Q: The target is RNA 2',3'-cyclic phosphodiesterase from the Terrabacteria group: MTQQHRIFVAVELAPALHQAVVDTQQRLEAAGARVRWIKPANLHFTLRFLGEVTPAQVALAKIATREAVAGASPFTIVLQRLGAFPSFQRPQVVWIGVSDGAQEFQALAARLEERLIHHRFPPSDRPFKPHLTLARIRETRQWGDVVRALTQDQDAEAGSMTVDAVVVMESHLSPKGPVYTRLEEVSLSSHEK

The starting minibinder is: SEEERRQLIIVYLEEELDEFLNKHGFPDADPAPGSDPDNPGGWTPEQRRIWQILLALYYYYSQ

Here is the predicted structure of the unmutated complex.
Amino acid sequence: MTQQHRIFVAVELAPALHQAVVDTQQRLEAAGARVRWIKPANLHFTLRFLGEVTPAQVALAKIATREAVAGASPFTIVLQRLGAFPSFQRPQVVWIGVSDGAQEFQALAARLEERLIHHRFPPSDRPFKPHLTLARIRETRQWGDVVRALTQDQDAEAGSMTVDAVVVMESHLSPKGPVYTRLEEVSLSSHEK
Amino acid sequence: SEEERRQLIIVYLEEELDEFLNKHGFPDADPAPGSDPDNPGGWTPEQRRIWQILLALYYYYSQ
């Protein structure tokens, strides 16, 4: 009861797509965005962040994930279109979105949300928006260069991947950044058995 | 060390931002041009919390 785990449920960037995302990051850097890019091993699509939870809640999150994935077929997504938060003019977070396959991704996230609520996790109050965070911009004086780079490559396409697994991840905070541990991987299956 | 503590606070705040955006969503529109994050009249409690996290990050980034 006193032990806490910081967890989220995610789809990891497929290893086959790592170089294409790195190429996108490198194009932005060459265009002037000289920032610290998130490494490919840490790139993911967060379906639901659960925060600090107990060991019993970790077990429930795993069950909810298995239930949400049960009967779901793999689907293809296309990584496309750069975005920023809070805005292109104030790019504290730079991300790449999903064009094709976004509806299937949203359906998967909606099923996960439904199962999490069934297991008494608090609901999200906004629809899932698939995005892959590429960088955090830690210095406001870098914003001008980042804005120019984003504008030049706003419709960037970083390839396609199959979403075929969902992972329950634990985050361990360190001064060098978060370190992620996979607690469970659940495969999407298209087989009838 | 003091620098390691600062970096831990930064990493924590960055994940808090991620958690908030995941749970409460992205603002659908940028605040009106000229909106003052320090005086957020008309903002929801969630919008105010997101901007508080952003301001704290900029403070710690600048140390």

A: Every structure and outcome here is predicted, not measured.

Q: Binder Leu8 rests against target Leu173, Ser174 and Pro175, and binder Leu17 against target Phe85. Before I order Leu8Phe+Leu17Ala, does it hurt binding?

A: Yes, predicted binding suffers, so the start remains the baseline. No reliable pose emerges to explain why.

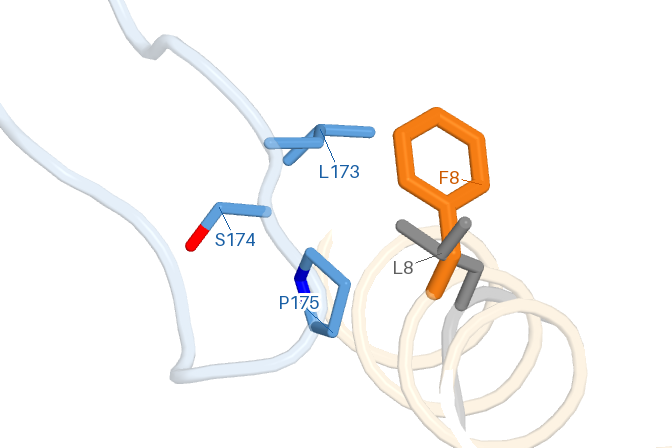
Leu8Phe, old side chain gray and new orange, with target Leu173, Ser174 and Pro175 in blue. Only one of the repeated predictions is pictured each time, with dashes for its possible hydrogen bonds; the text follows the consensus of the predictions, so the two can differ.

Q: Binder Glu15 contacts target Arg6, Ser171 and Leu173, while binder His24 hydrogen-bonds to target Asp125. Does Glu15Asp+His24Phe weaken or strengthen binding?

A: It weakens predicted binding and leaves the pose uncertain. Aspartate may fall short, and phenylalanine's ring cannot replace histidine's hydrogen bond.

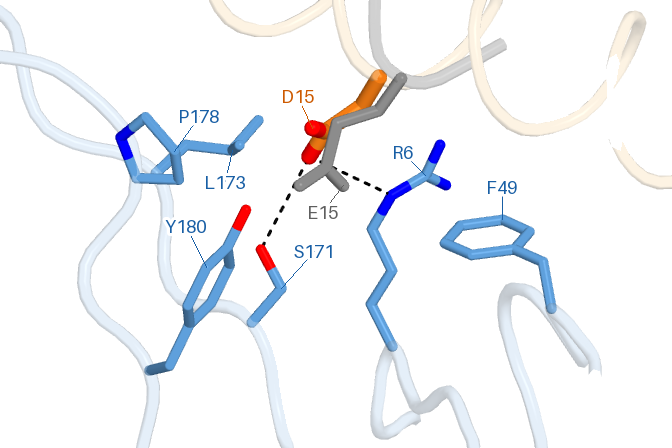
Glu15Asp with target Arg6, Ser171 and Leu173.

Q: Binder Lys23 bonds to target Asp125 through their backbones, Phe26 contacts target Phe85, Arg126 and His131, and Ala29 has no steady partner. Does Lys23Arg+Phe26Pro+Ala29Gly make the binder stick better?

A: Yes, predicted binding improves, making this the baseline. In a shifted pose, Arg23 hydrogen-bonds to target Leu47, Ser124, Arg126 and Lys129, and Pro26 meets target Phe85, Trp95 and His131. Either could contribute.

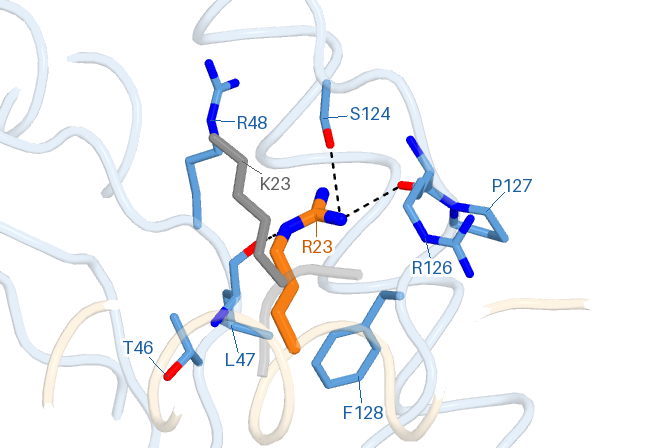
Lys23Arg with target Leu47, Ser124 and Arg126, old binder overlaid on the new pose.

Q: Binder Glu19 touches target Phe8 and Phe49 and hydrogen-bonds to target His44 and Thr46; Gly34 has no lasting contact. Is binding better with Glu19Ala+Gly34Asn?

A: Yes, it is predicted to be better, and both carry forward. Ala19 keeps only Phe49, the pose moves, and binder Glu14 pairs with target Arg36. A smaller side chain may let the helix settle.

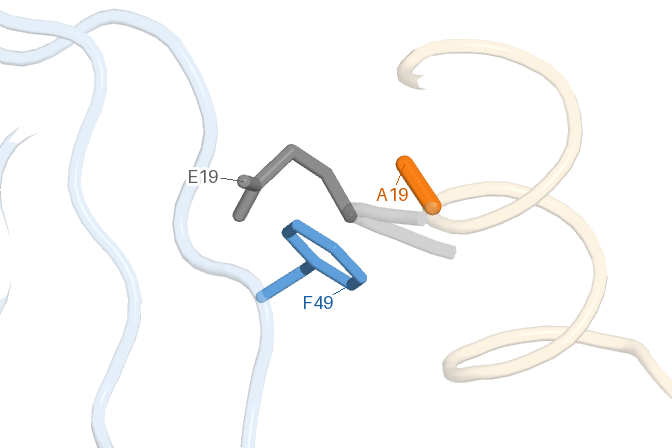
Glu19Ala with target Phe49, poses overlaid.

Q: Binder Leu21 leans on target Phe85, while Pro27 grazes target Arg126, Pro127 and Lys129. Does Leu21Ile+Pro27Asp favor or disfavor binding?

A: It favors predicted binding and becomes the baseline. Ile21 adds target Pro86, while Asp27 bonds to that proline's backbone and forms a salt bridge with target Arg90, plausibly anchoring the binder's loop.

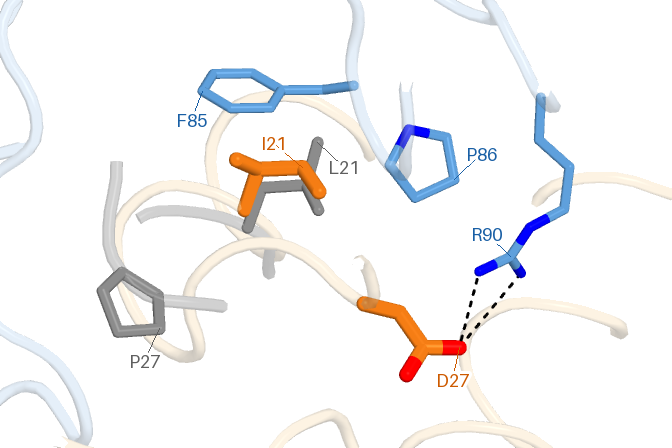
Leu21Ile+Pro27Asp with target Phe85, Pro86 and Arg90, poses overlaid.

Q: Binder Gln7 touches target Pro175, Pro33 touches target Pro127, and Glu46 lacks a steady partner. Could Gln7Glu+Pro33Leu+Glu46Gln boost binding?

A: Yes, a boost is predicted, and all three join the baseline. Glu7 adds a salt bridge to target Arg138, and Leu33 adds target Lys129 and a backbone hydrogen bond to target Arg126. Both charge pairing and loop packing may help.

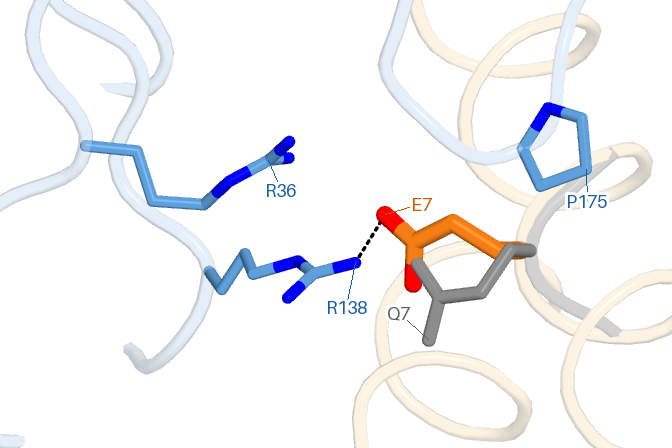
Gln7Glu with target Arg36, Arg138 and Pro175.

Q: Binder Leu17 now touches target Gln92, Ile21 covers target Phe85 and Pro86, and Asp27 holds target Pro86 and Arg90. Would Leu17Phe+Ile21Leu+Asp27Leu hurt binding?

A: Yes, modelled binding suffers, so the baseline stays. Phe17 and Leu27 make no stable contact, and Leu21 keeps only Phe85. The lost Arg90 salt bridge is one likely cost.

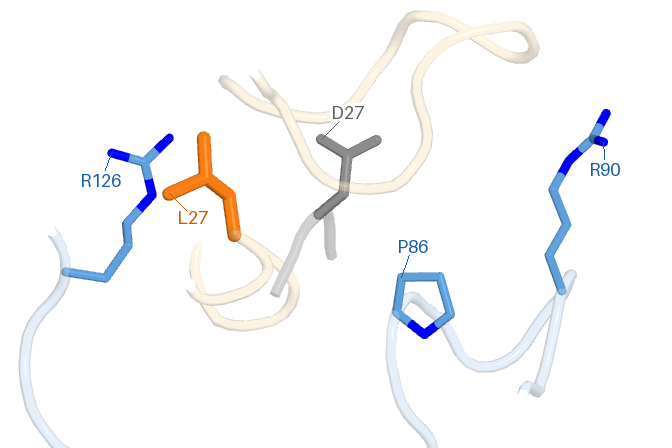
Asp27Leu with target Pro86, Arg90 and Arg126.

Q: Binder His24 lies against target Asp125 and hydrogen-bonds to it; Ala32 brushes target Pro127. Does His24Asn+Ala32Val weaken or strengthen binding?

A: It greatly weakens predicted binding. Asn24 only skims target Asp125 and Arg126, and Val32 finds no partner. Asparagine may be too short to replace histidine.

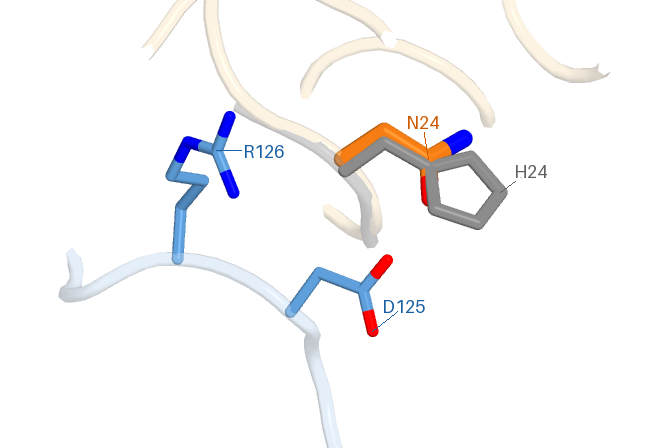
His24Asn with target Asp125 and Arg126.

Q: Binder Asp18 forms a salt bridge with target Arg136, and Asn34 grazes target Arg126. Does Asp18Glu+Asn34Ala make the binder stick better?

A: No, predicted binding worsens. Ala34 loses contact, while Glu18 keeps the bridge and adds hydrogen bonds to target His131 and Thr133. Its extra length may disturb neighbors: binder Glu14 loses its Arg136 bridge, and binder Asn22 its bond to target Leu47.

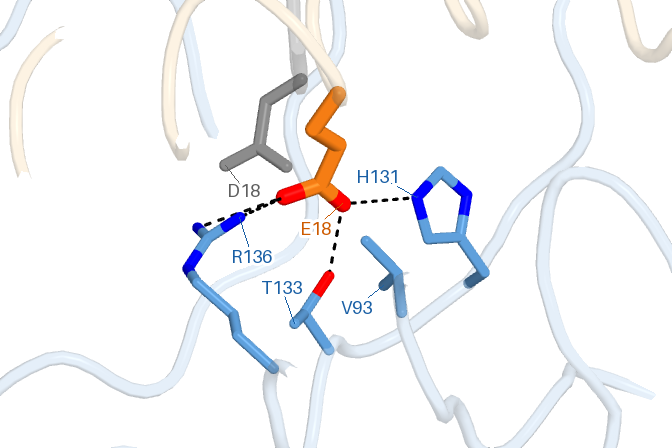
Asp18Glu with target His131, Thr133 and Arg136.

Q: Binder Asp28 touches target Ser87 and pairs with target Lys129; Ala32 and Leu55 skim target Pro127 and Gln92, respectively. Does Asp28Ser+Ala32Val+Leu55Ala favor or disfavor binding?

A: It disfavors computed binding. The binder shifts and its Val32 meets target Pro86, but neutral Ser28 cannot keep the salt bridge, which may outweigh the new packing.

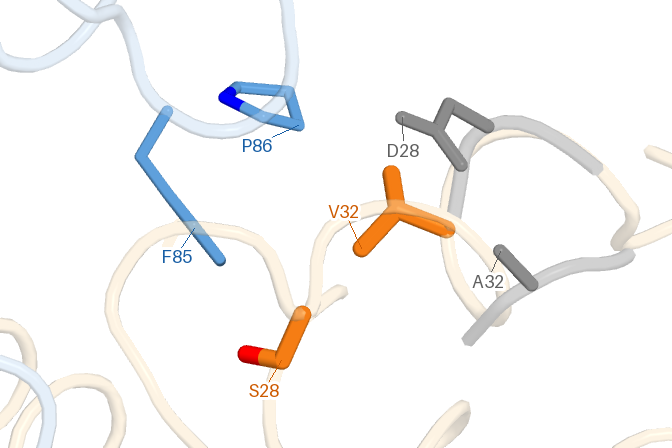
Asp28Ser+Ala32Val with target Phe85 and Pro86, poses overlaid.

Q: Binder His24 holds target Asp125, Pro31 has no steady contact, and Ala32 brushes target Pro127. Could His24Asn+Pro31Leu+Ala32Val boost binding?

A: No, a large drop is predicted. Leu31 reaches target Phe88 but does not rescue the other two mutations, perhaps because Asn24 still lacks the Asp125 bond.

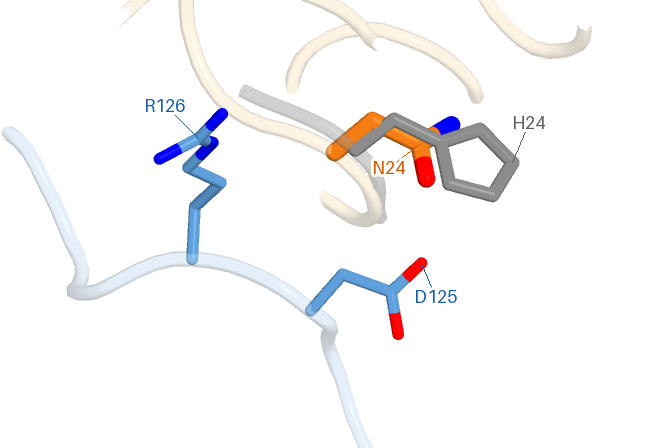
His24Asn beside target Asp125 and Arg126.

Q: Binder Glu2 has no regular partner, while Asp28 contacts target Ser87 and Lys129. Before I order Glu2Arg+Asp28Ser, does it hurt binding?

A: Yes, predicted binding suffers. Neither new residue engages the target, and binder Asp27 loses some contact with target Arg90, suggesting that Asp28 helps position the loop.

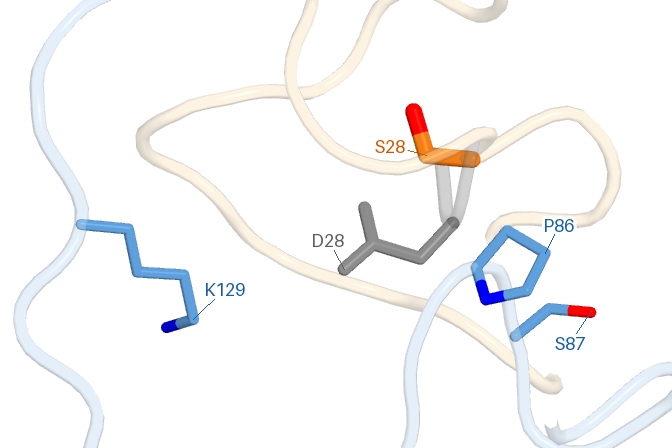
Asp28Ser with target Pro86, Ser87 and Lys129.

Q: Binder His24 and Asp28 hold target Asp125 and Lys129, respectively. Does His24Asn+Asp28Ser weaken or strengthen binding?

A: It sharply weakens predicted binding. The hydrogen bond and salt bridge both disappear, probably loosening the grip on this target loop.

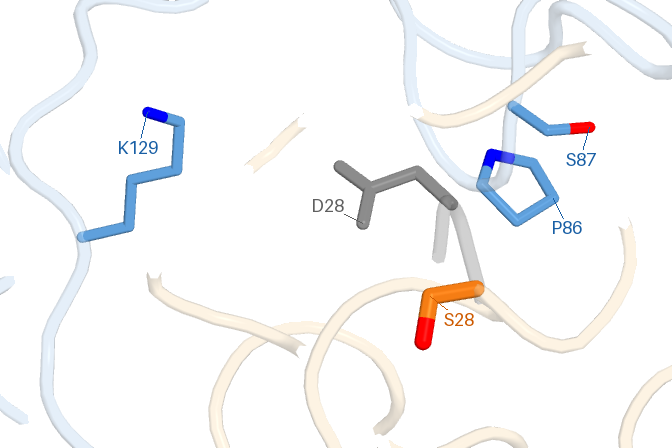
Asp28Ser beside target Pro86, Ser87 and Lys129.

Q: Binder Tyr12 touches target Arg6 and Leu173, Arg23 now shares a backbone hydrogen bond with target Asp125, and Tyr58 lies against target Arg138. Does Tyr12Met+Arg23Asp+Tyr58Glu make the binder stick better?

A: No, predicted binding is far worse. In a changed pose, Met12 keeps only Leu173, Asp23's backbone bonds to target Arg126, and Glu58 pairs with target Arg90. Lost tyrosine packing or an acid near Asp125 could be responsible.

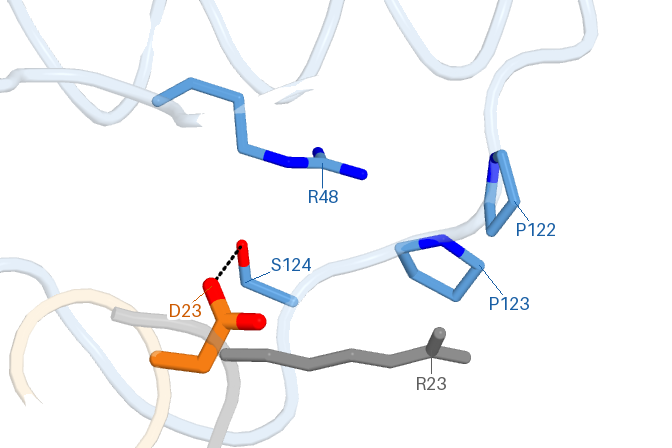
Arg23Asp with target Arg48, Pro123 and Ser124.

Q: Binder His24 bonds to target Asp125, and Ile50 has no steady contact. Is binding better with His24Asn+Ile50Val?

A: No, it is predicted to be worse. Val50 stays unengaged, and Asn24 loses Asp125 but makes a backbone hydrogen bond to target Arg126, possibly softening the loss.

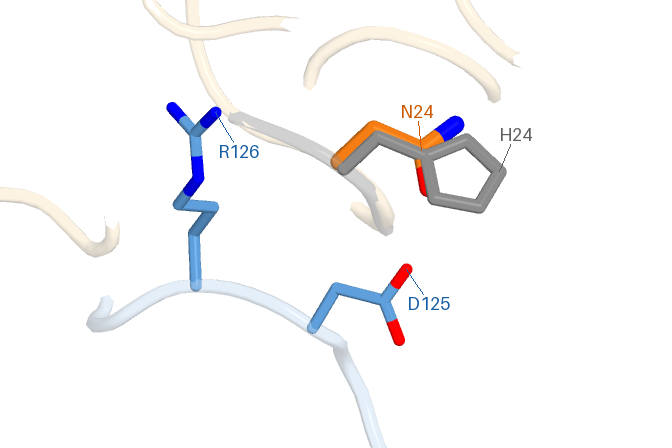
His24Asn near target Asp125 and Arg126.

Q: With binder Ile50 unengaged and Tyr58 against target Arg138, does Ile50Val+Tyr58Glu favor or disfavor binding?

A: It disfavors predicted binding. Val50 meets target Phe85, and Glu58 bonds to target Arg90 and Gln92. However, the pose shifts, parting binder Ile10 and Val11 from target Arg138 and Pro178, which may cost more.

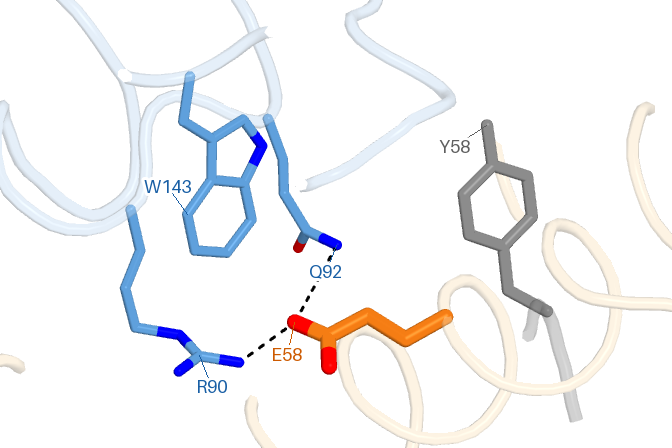
Tyr58Glu with target Arg90, Gln92 and Trp143, poses overlaid.

Q: Which design comes out best?

A: The baseline carrying Gln7Glu+Glu19Ala+Leu21Ile+Lys23Arg+Phe26Pro+Pro27Asp+Ala29Gly+Pro33Leu+Gly34Asn+Glu46Gln has a confidently modelled interface and is predicted to bind far better than the start: SEEERRELIIVYLEEELDAFINRHGPDDGDPALNSDPDNPGGWTPQQRRIWQILLALYYYYSQ

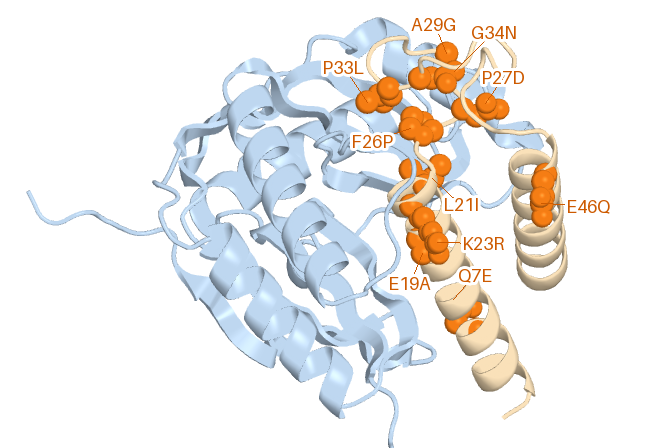
The final complex, target pale blue and binder pale orange, with changed side chains as orange spheres.

Q: What does this target want from a binder?

A: The predictions favor acids facing its basic residues: binder Glu7 at target Arg138, Glu14 and Asp18 at Arg136, Glu15 and Glu16 at Arg6, Asp27 at Arg90, and Asp28 and Asp30 at Lys129. They also favor hydrogen bonds from binder His24 to target Asp125 and from binder Asn22 to the target backbone.

For packing, they favor binder Leu8 and Tyr12 at target Leu173, small Ala19 at Phe49, Ile21 and Pro26 at Phe85, Leu33 at Pro127, and Tyr58 at Arg138.

The mutations come in groups, so individual credit is tentative. Still, the predictions argue against replacing binder His24, neutralizing Asp27 or Asp28, changing the length of the acids at 15 and 18, or placing acids at 23 or 58. A new salt bridge is not expected to help if it costs too many existing contacts.